Minibinder mutations against nicotinamide N-methyltransferase

This site on a fungal nicotinamide N-methyltransferase posed a mixed chemical problem. Nonpolar patches on its helices and strands lay among charged and hydrogen-bonding groups, so a binder had to cover greasy surface without stranding polar atoms. All structures and binding effects described here are model predictions, and none was measured.

Target sequence: MDQGKTMFELGAGAGLPSLVCAIKGAKTVVVTDYPDLDLIANLRYNATAWEELIRASSPFPCSLRVEGYLWGADPANVLSHLESPEEGFDVLILADVIYNHPQHHNLIASVQKTLKKSRDAAAFVVFTPYQPWLLDKIAAFFPKAESSGFQVTKLFEKVLDKLLFEEDPGDETLRRTVFGYELRWKQEELES

Starting binder, 63 residues: MTFEEAKKEILEIFKKLGIEEAGEKLFKKADKKVLDNIYNSYVDEGKYKFAMFIELLEKRFKR

Modelled complex:
């Protein structure tokens, strides 16, 4: 099944989720991280190495692009990779980024600036509370998103068999629990 | 966690997604710098991020 969707990953790290999306039929994937020159050069190096895999996956291979992007900033360089930059992306990926609770307002601003105003567009937020004592601060992302024009839906909560960091302090079950949420534009935002 | 353990875990995920061949090519053809980047990201921060994204794909988009 050809996905044909446009996707934007914020805070990508090595960009494995974006590679998977590109192989599985996304039309365009823009992979971003903090706009440090060494980080972005490293991401570009990875993306270049992946081009052969992506090309072999489909006769109409995904366009995989790398950009530096500071959360909350003007996303023109990210949007420029779309055929219709004014529309925004079909899918946003916010994987393991909301632990940085002082940046929640900037992350939400980025979603507002880049998520296509369509019933079919969504931002996906996935995280593990590595510091379980901060869970309330981390989870405050979601009421802030609701106040900013989004409907928030919890998709899943899954306890994994092993801890990511076995020696870290705090509630062991939470540190191995993965949460998944979806943000969509509220209906009233789509009617403007 | 060793590099070989992380590689096995990543390849099993690719297998579940139906893209095992792409995963095998990734590990066979990527140079040390790319492999180190994948390993460090997976071990340090990305293990749950990647597993979580897989759950999202399975539940939301169908494979």

Binder helices 2 and 3 began against the target's helical surface around I23, Y45 and L53, while helix 4 ran from target P17 and V20 across the strands bearing F124 and V178. Each design was made from, and compared with, the best so far, called the incumbent.

With E45M, Y48F and K59E, predicted affinity was essentially unaltered. In a shifted pose, binder M45 reached target P17, but F48 kept only target L160 from the tyrosine's broad footprint, and E59 left target F156. Gains and losses may have cancelled, and the starting binder remained the incumbent.

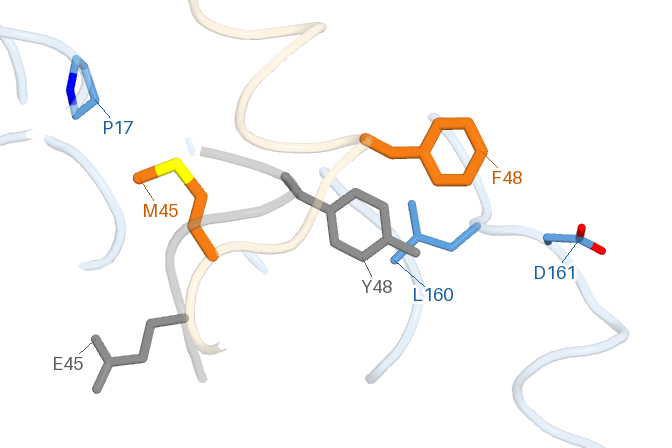
Y48F and E45M near target P17, L160 and D161, with the old binder laid onto the new pose; close-ups show old side chains in gray, new ones in orange and target residues in blue. Throughout, dashed lines are the polar contacts of just the one model drawn; the text follows the consensus of the predictions, so the two can differ.

It seemed from the model that K47V with E55S left affinity about where it was, and neither was kept. Binder position 47 lost target L164, and position 55 lost F156 and its salt bridge to K158. New contacts from binder M52, I54 and L56 may have compensated.

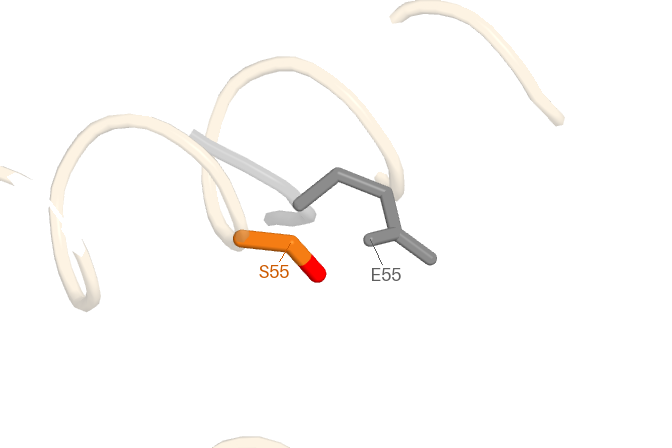
E55S, with the old binder laid onto the new pose and no target residue close enough to draw.

The K25L and K29L design was classed as affinity-reducing in the prediction, and was dropped. Binder K25 had rested on target L53, and K29 had paired with target E52. No reliable pose emerged, so the cause could not be traced to either leucine.

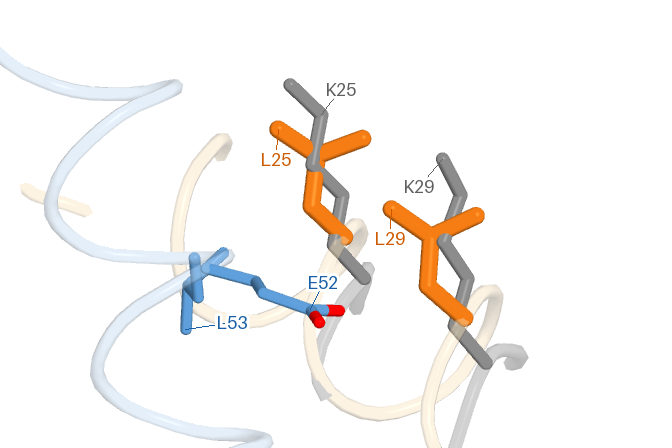
K25L and K29L beside target E52 and L53.

Given F53L, the binder was expected to bind better, and this design became the incumbent. The phenylalanine had touched target P17, V20, C21 and I93; leucine kept P17 and I93. The pose shifted, and binder K49 gained a salt bridge to target D96. The smaller nonpolar side chain probably let helix 4 seat more comfortably.

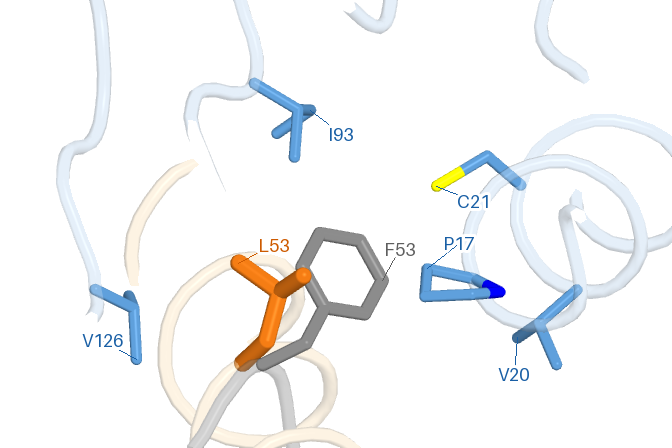
F53L among target P17, V20, C21, I93 and V126.

Predicted affinity for K33M with E58R was severely compromised, and both were discarded. Binder K33 had lain against target Y45, and E58 had formed a salt bridge with target K24. Arginine would set like charges together there, a plausible penalty, but the variant had no dependable pose to confirm it.

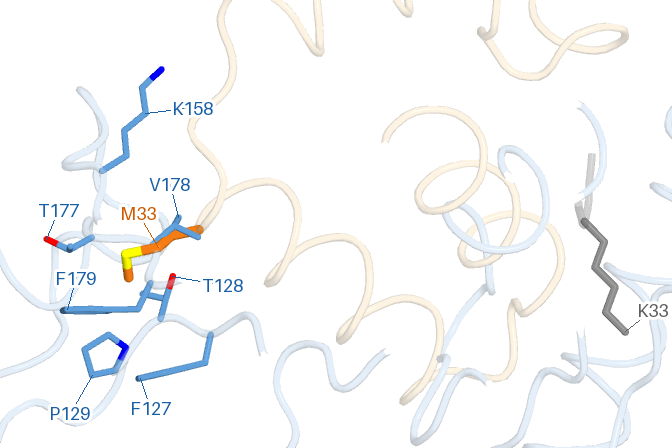
K33M, with the variant laid onto the earlier design's pose and target F127, T128, P129, K158, T177, V178 and F179 drawn.

K32E with K33R appeared to leave modelled affinity where it was. Binder position 32 stayed clear of the target, while R33 kept target Y45 and added a hydrogen bond to N42. That bond brought no evident net gain, and the incumbent stood.

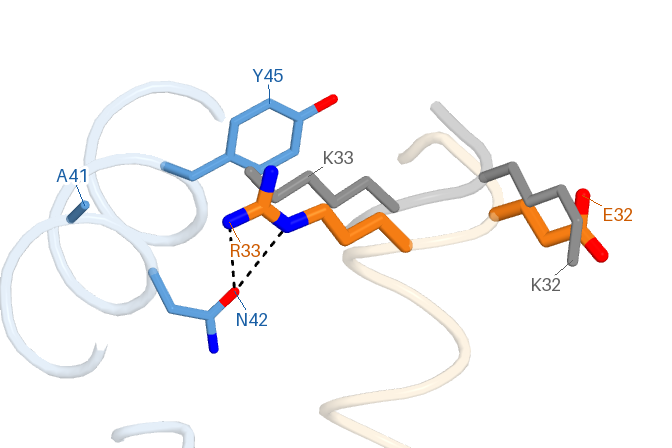
K33R and K32E with target A41, N42 and Y45.

The A30Q and K49T design was predicted to be affinity-enhancing and became the incumbent. Binder position 30 made no lasting contact before or after. Threonine at 49 gave up the lysine's salt bridge to target D96 and hydrogen bond to Y130, instead hydrogen-bonding to D96 and T128 while touching A95 and V126. A short hydroxyl side chain may suit this partly enclosed spot, though neither mutation was tested alone.

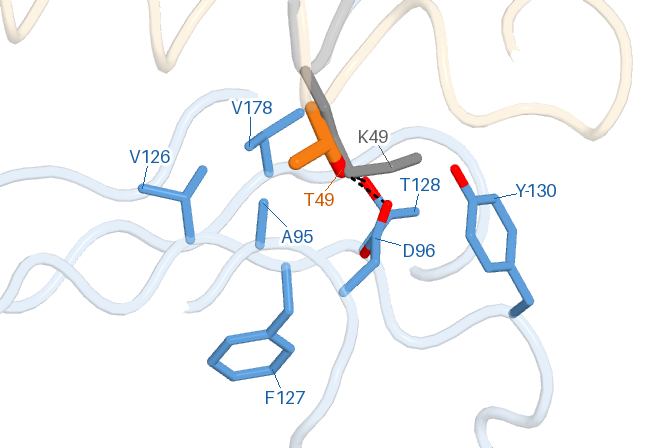
K49T among target A95, D96, V126, F127, T128, Y130 and V178.

With Y48L, the binder was expected to bind no differently, so tyrosine stayed. Leucine retained target L160 and V178 and lost R176, suggesting that nonpolar contact mattered more here than the ring or its hydroxyl.

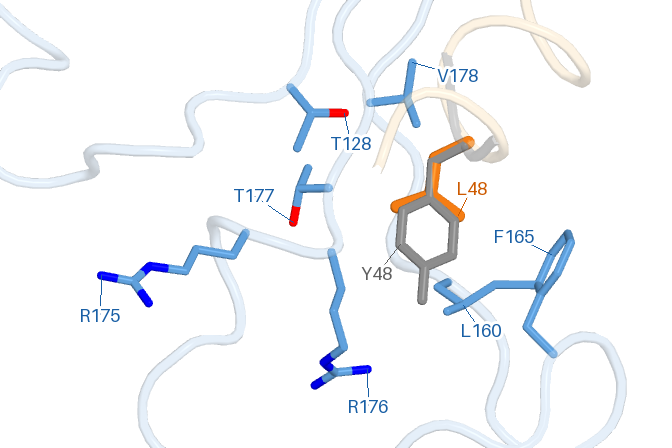
Y48L near target T128, L160, F165 and R175 to V178.

Predicted affinity improved with K25L and R60E, and both were carried forward. Binder L25 met target L53 as the lysine had, now with a wholly nonpolar side chain. Binder R60 had bonded to target E182 and the D120 backbone, but sat close to the positive R184. Glutamate gave up those bonds and kept target F124. Relief of repulsion may have helped, as may the leucine, which had earlier been paired with K29L.

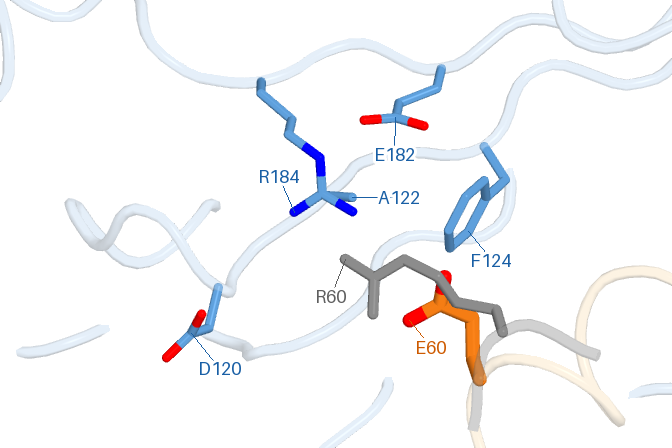
R60E with target D120, A122, F124, E182 and R184.

L25I, Q30H and K33M seemed to leave computed affinity far lower, and were rejected. Binder I25 and M33 still touched target L53 and Y45. H30 kept a hydrogen bond that Q30 had by then formed to the target A49 backbone, and also reached target W50, which binder V34 lost. These modest changes did not explain so large a fall, although K33M had now appeared in two poor designs.

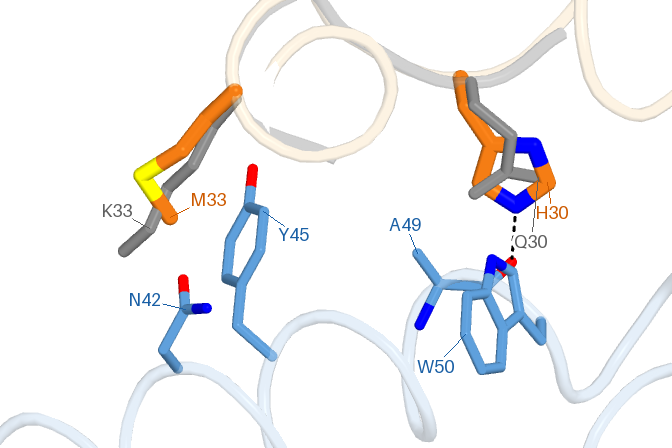
Q30H and K33M near target N42, Y45, A49 and W50.

The L26F, I38P and E60Y design was classed as strongly affinity-reducing by the model and set aside. In a shifted pose, binder F26 exchanged target L19 and L53 for L16 and N46, and P38 lost target W50. Binder Y60 kept target F124 and bonded to the D120 backbone. Proline may have distorted helix 3, and the larger ring at 26 may have displaced helix 2.

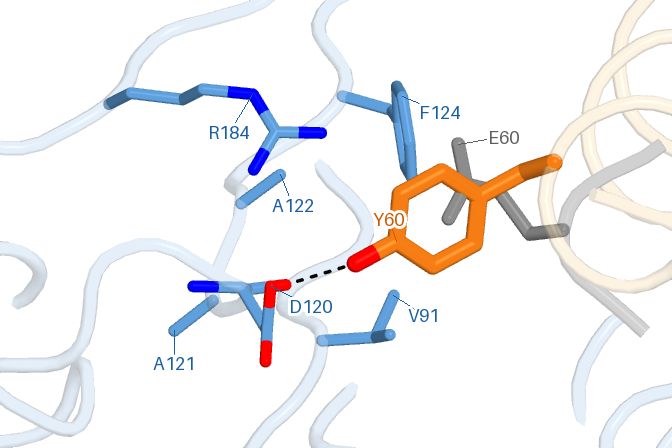
E60Y near target V91, D120, A121, A122, F124 and R184.

Given E9D, K47R and T49I, the binder was predicted to bind much worse, and the incumbent held. Binder positions 9 and 47 had no stable contacts in either form. Isoleucine at 49 could not make the threonine's hydrogen bonds to target D96 and T128, and the pose moved, breaking the binder E58 salt bridge to target K24. Nonpolar bulk against an aspartate was the likeliest cause.

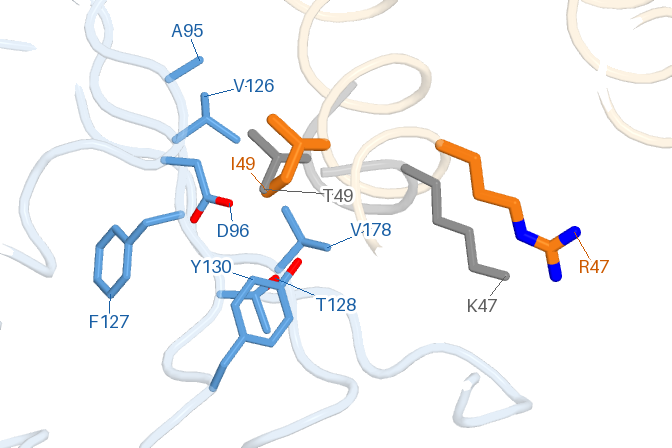
T49I and K47R, with target A95, D96, V126, F127, T128, Y130 and V178.

Modelled affinity for Q30P, E45N and F50Y was badly compromised, so none was retained. Binder P30 lost target A49, N45 lost a backbone hydrogen bond to target Y130, and Y50 kept target L16 and P17 but left V20. A constrained loop or a hydroxyl on a greasy patch could each have been costly.

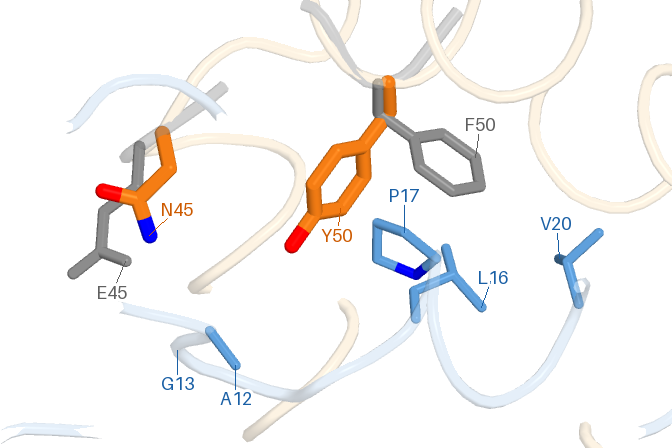
F50Y and E45N, with target A12, G13, L16, P17 and V20.

I19M, Q30Y and D31I appeared to leave predicted affinity far lower, and were dropped. Binder I19 had covered target I23 and K24, while Q30 and D31 had hydrogen-bonded to target A49 and Y45. The variant could not be placed with confidence, though isoleucine could not have supplied the aspartate's bond.

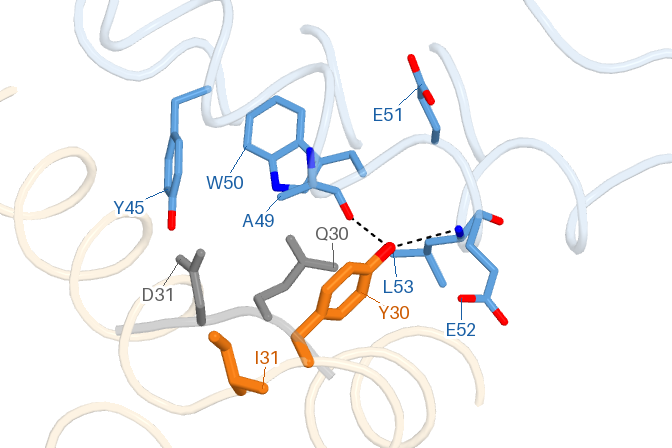
Q30Y and D31I near target Y45 and A49 to L53.

The F14Y and D31E design was predicted to be strongly affinity-reducing and was not kept. Binder Y14 still touched target V20, and E31 still hydrogen-bonded to target Y45 but no longer lay against it. A hydroxyl in nonpolar surroundings or an overlong acid might have been responsible; the contacts alone revealed little.

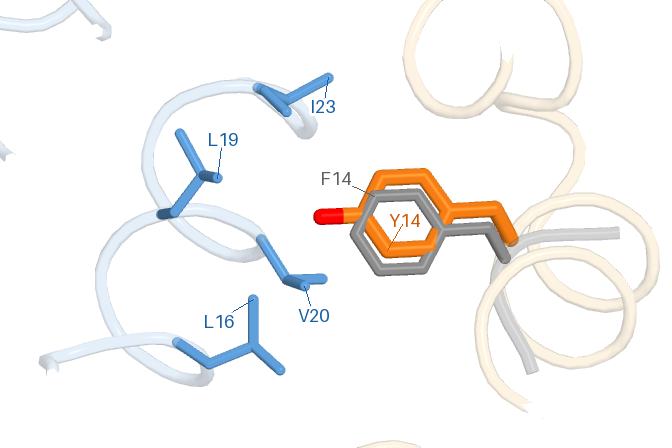
F14Y beside target L16, L19, V20 and I23.

With K29L, D31E and F50L, the binder was expected to bind far worse, and the incumbent remained. No trustworthy pose was found. Binder K29 had already lost its target contact, but D31 had held target Y45 and F50 had covered target L16, P17 and V20. Both K29L and D31E had featured in earlier losses, so the smaller residue at 50 could not be singled out.

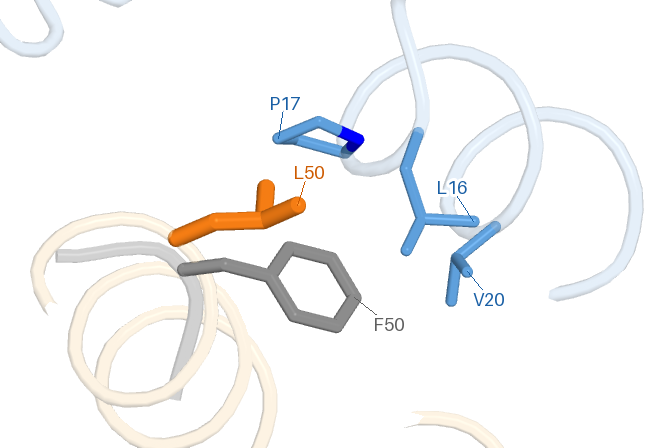
F50L beside target L16, P17 and V20.

Predicted affinity for K29T was essentially unaltered, and it was not adopted. Neither side chain engaged the target consistently. Lysine thus seemed dispensable in this incumbent, which hinted that any harm from K29L came from leucine itself.

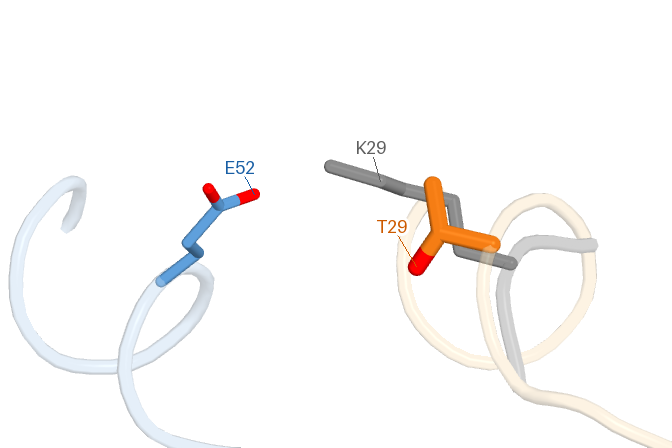
K29T near target E52.

K33R, E45Q and E58D seemed to leave computed affinity higher, giving a new incumbent. Binder R33 added a hydrogen bond to target N42, and D58 preserved the salt bridge to target K24. Binder Q45 lost the backbone bond to target Y130 but removed a negative charge near target D96. Since K33R had been neutral alongside K32E, that charge removal or the shorter acid may have contributed, though nothing isolated them.

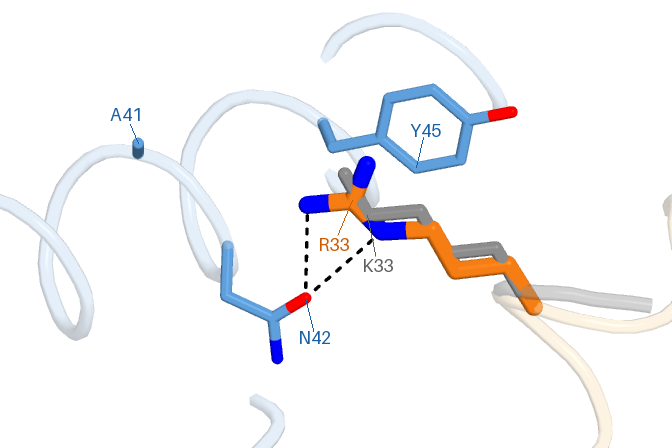
K33R with target A41, N42 and Y45.

That design was the best overall, with a confidently modelled interface and predicted binding far better than the start. It carried K25L, A30Q, K33R, E45Q, K49T, F53L, E58D and R60E.

Final binder: MTFEEAKKEILEIFKKLGIEEAGELLFKKQDKRVLDNIYNSYVDQGKYTFAMLIELLDKEFKR

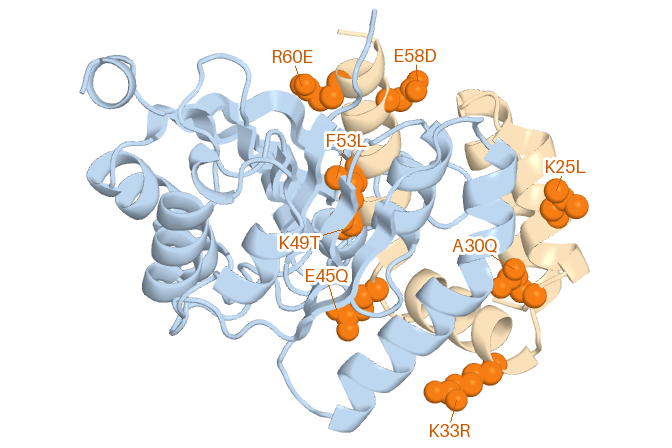
The whole final complex, with the target pale blue, the binder pale orange and side chains that differ from the start as orange spheres.

The predictions favored a nonpolar helix 4 face of measured size: binder F50 over target L16, P17 and V20, leucine rather than phenylalanine at 53 against target P17 and I93, and M52, L56, L57 and F61 along the strands. Binder position 48 accepted tyrosine or leucine. Elsewhere, binder F14 and I19 covered target V20 and I23, and L25, L26, V34 and I38 covered the patch around target W50 and L53.

The favored polar groups were threonine at binder 49 for target D96 and T128, an acid at 58 for target K24, and glutamate at 60, which finally paired with target R184. On the helical side, the best design used binder Q30 for the target A49 backbone, D31 for target Y45, R33 for target N42 and Y45, and N37 for target N42 and N46.

The predictions disfavored designs with leucine at binder 29, methionine at 33, isoleucine at 49, arginine at 58, replacements for Q30 or D31, tyrosine at 14 or 50, or proline in helix 3. All of these came with other mutations, so they remained warnings rather than established causes.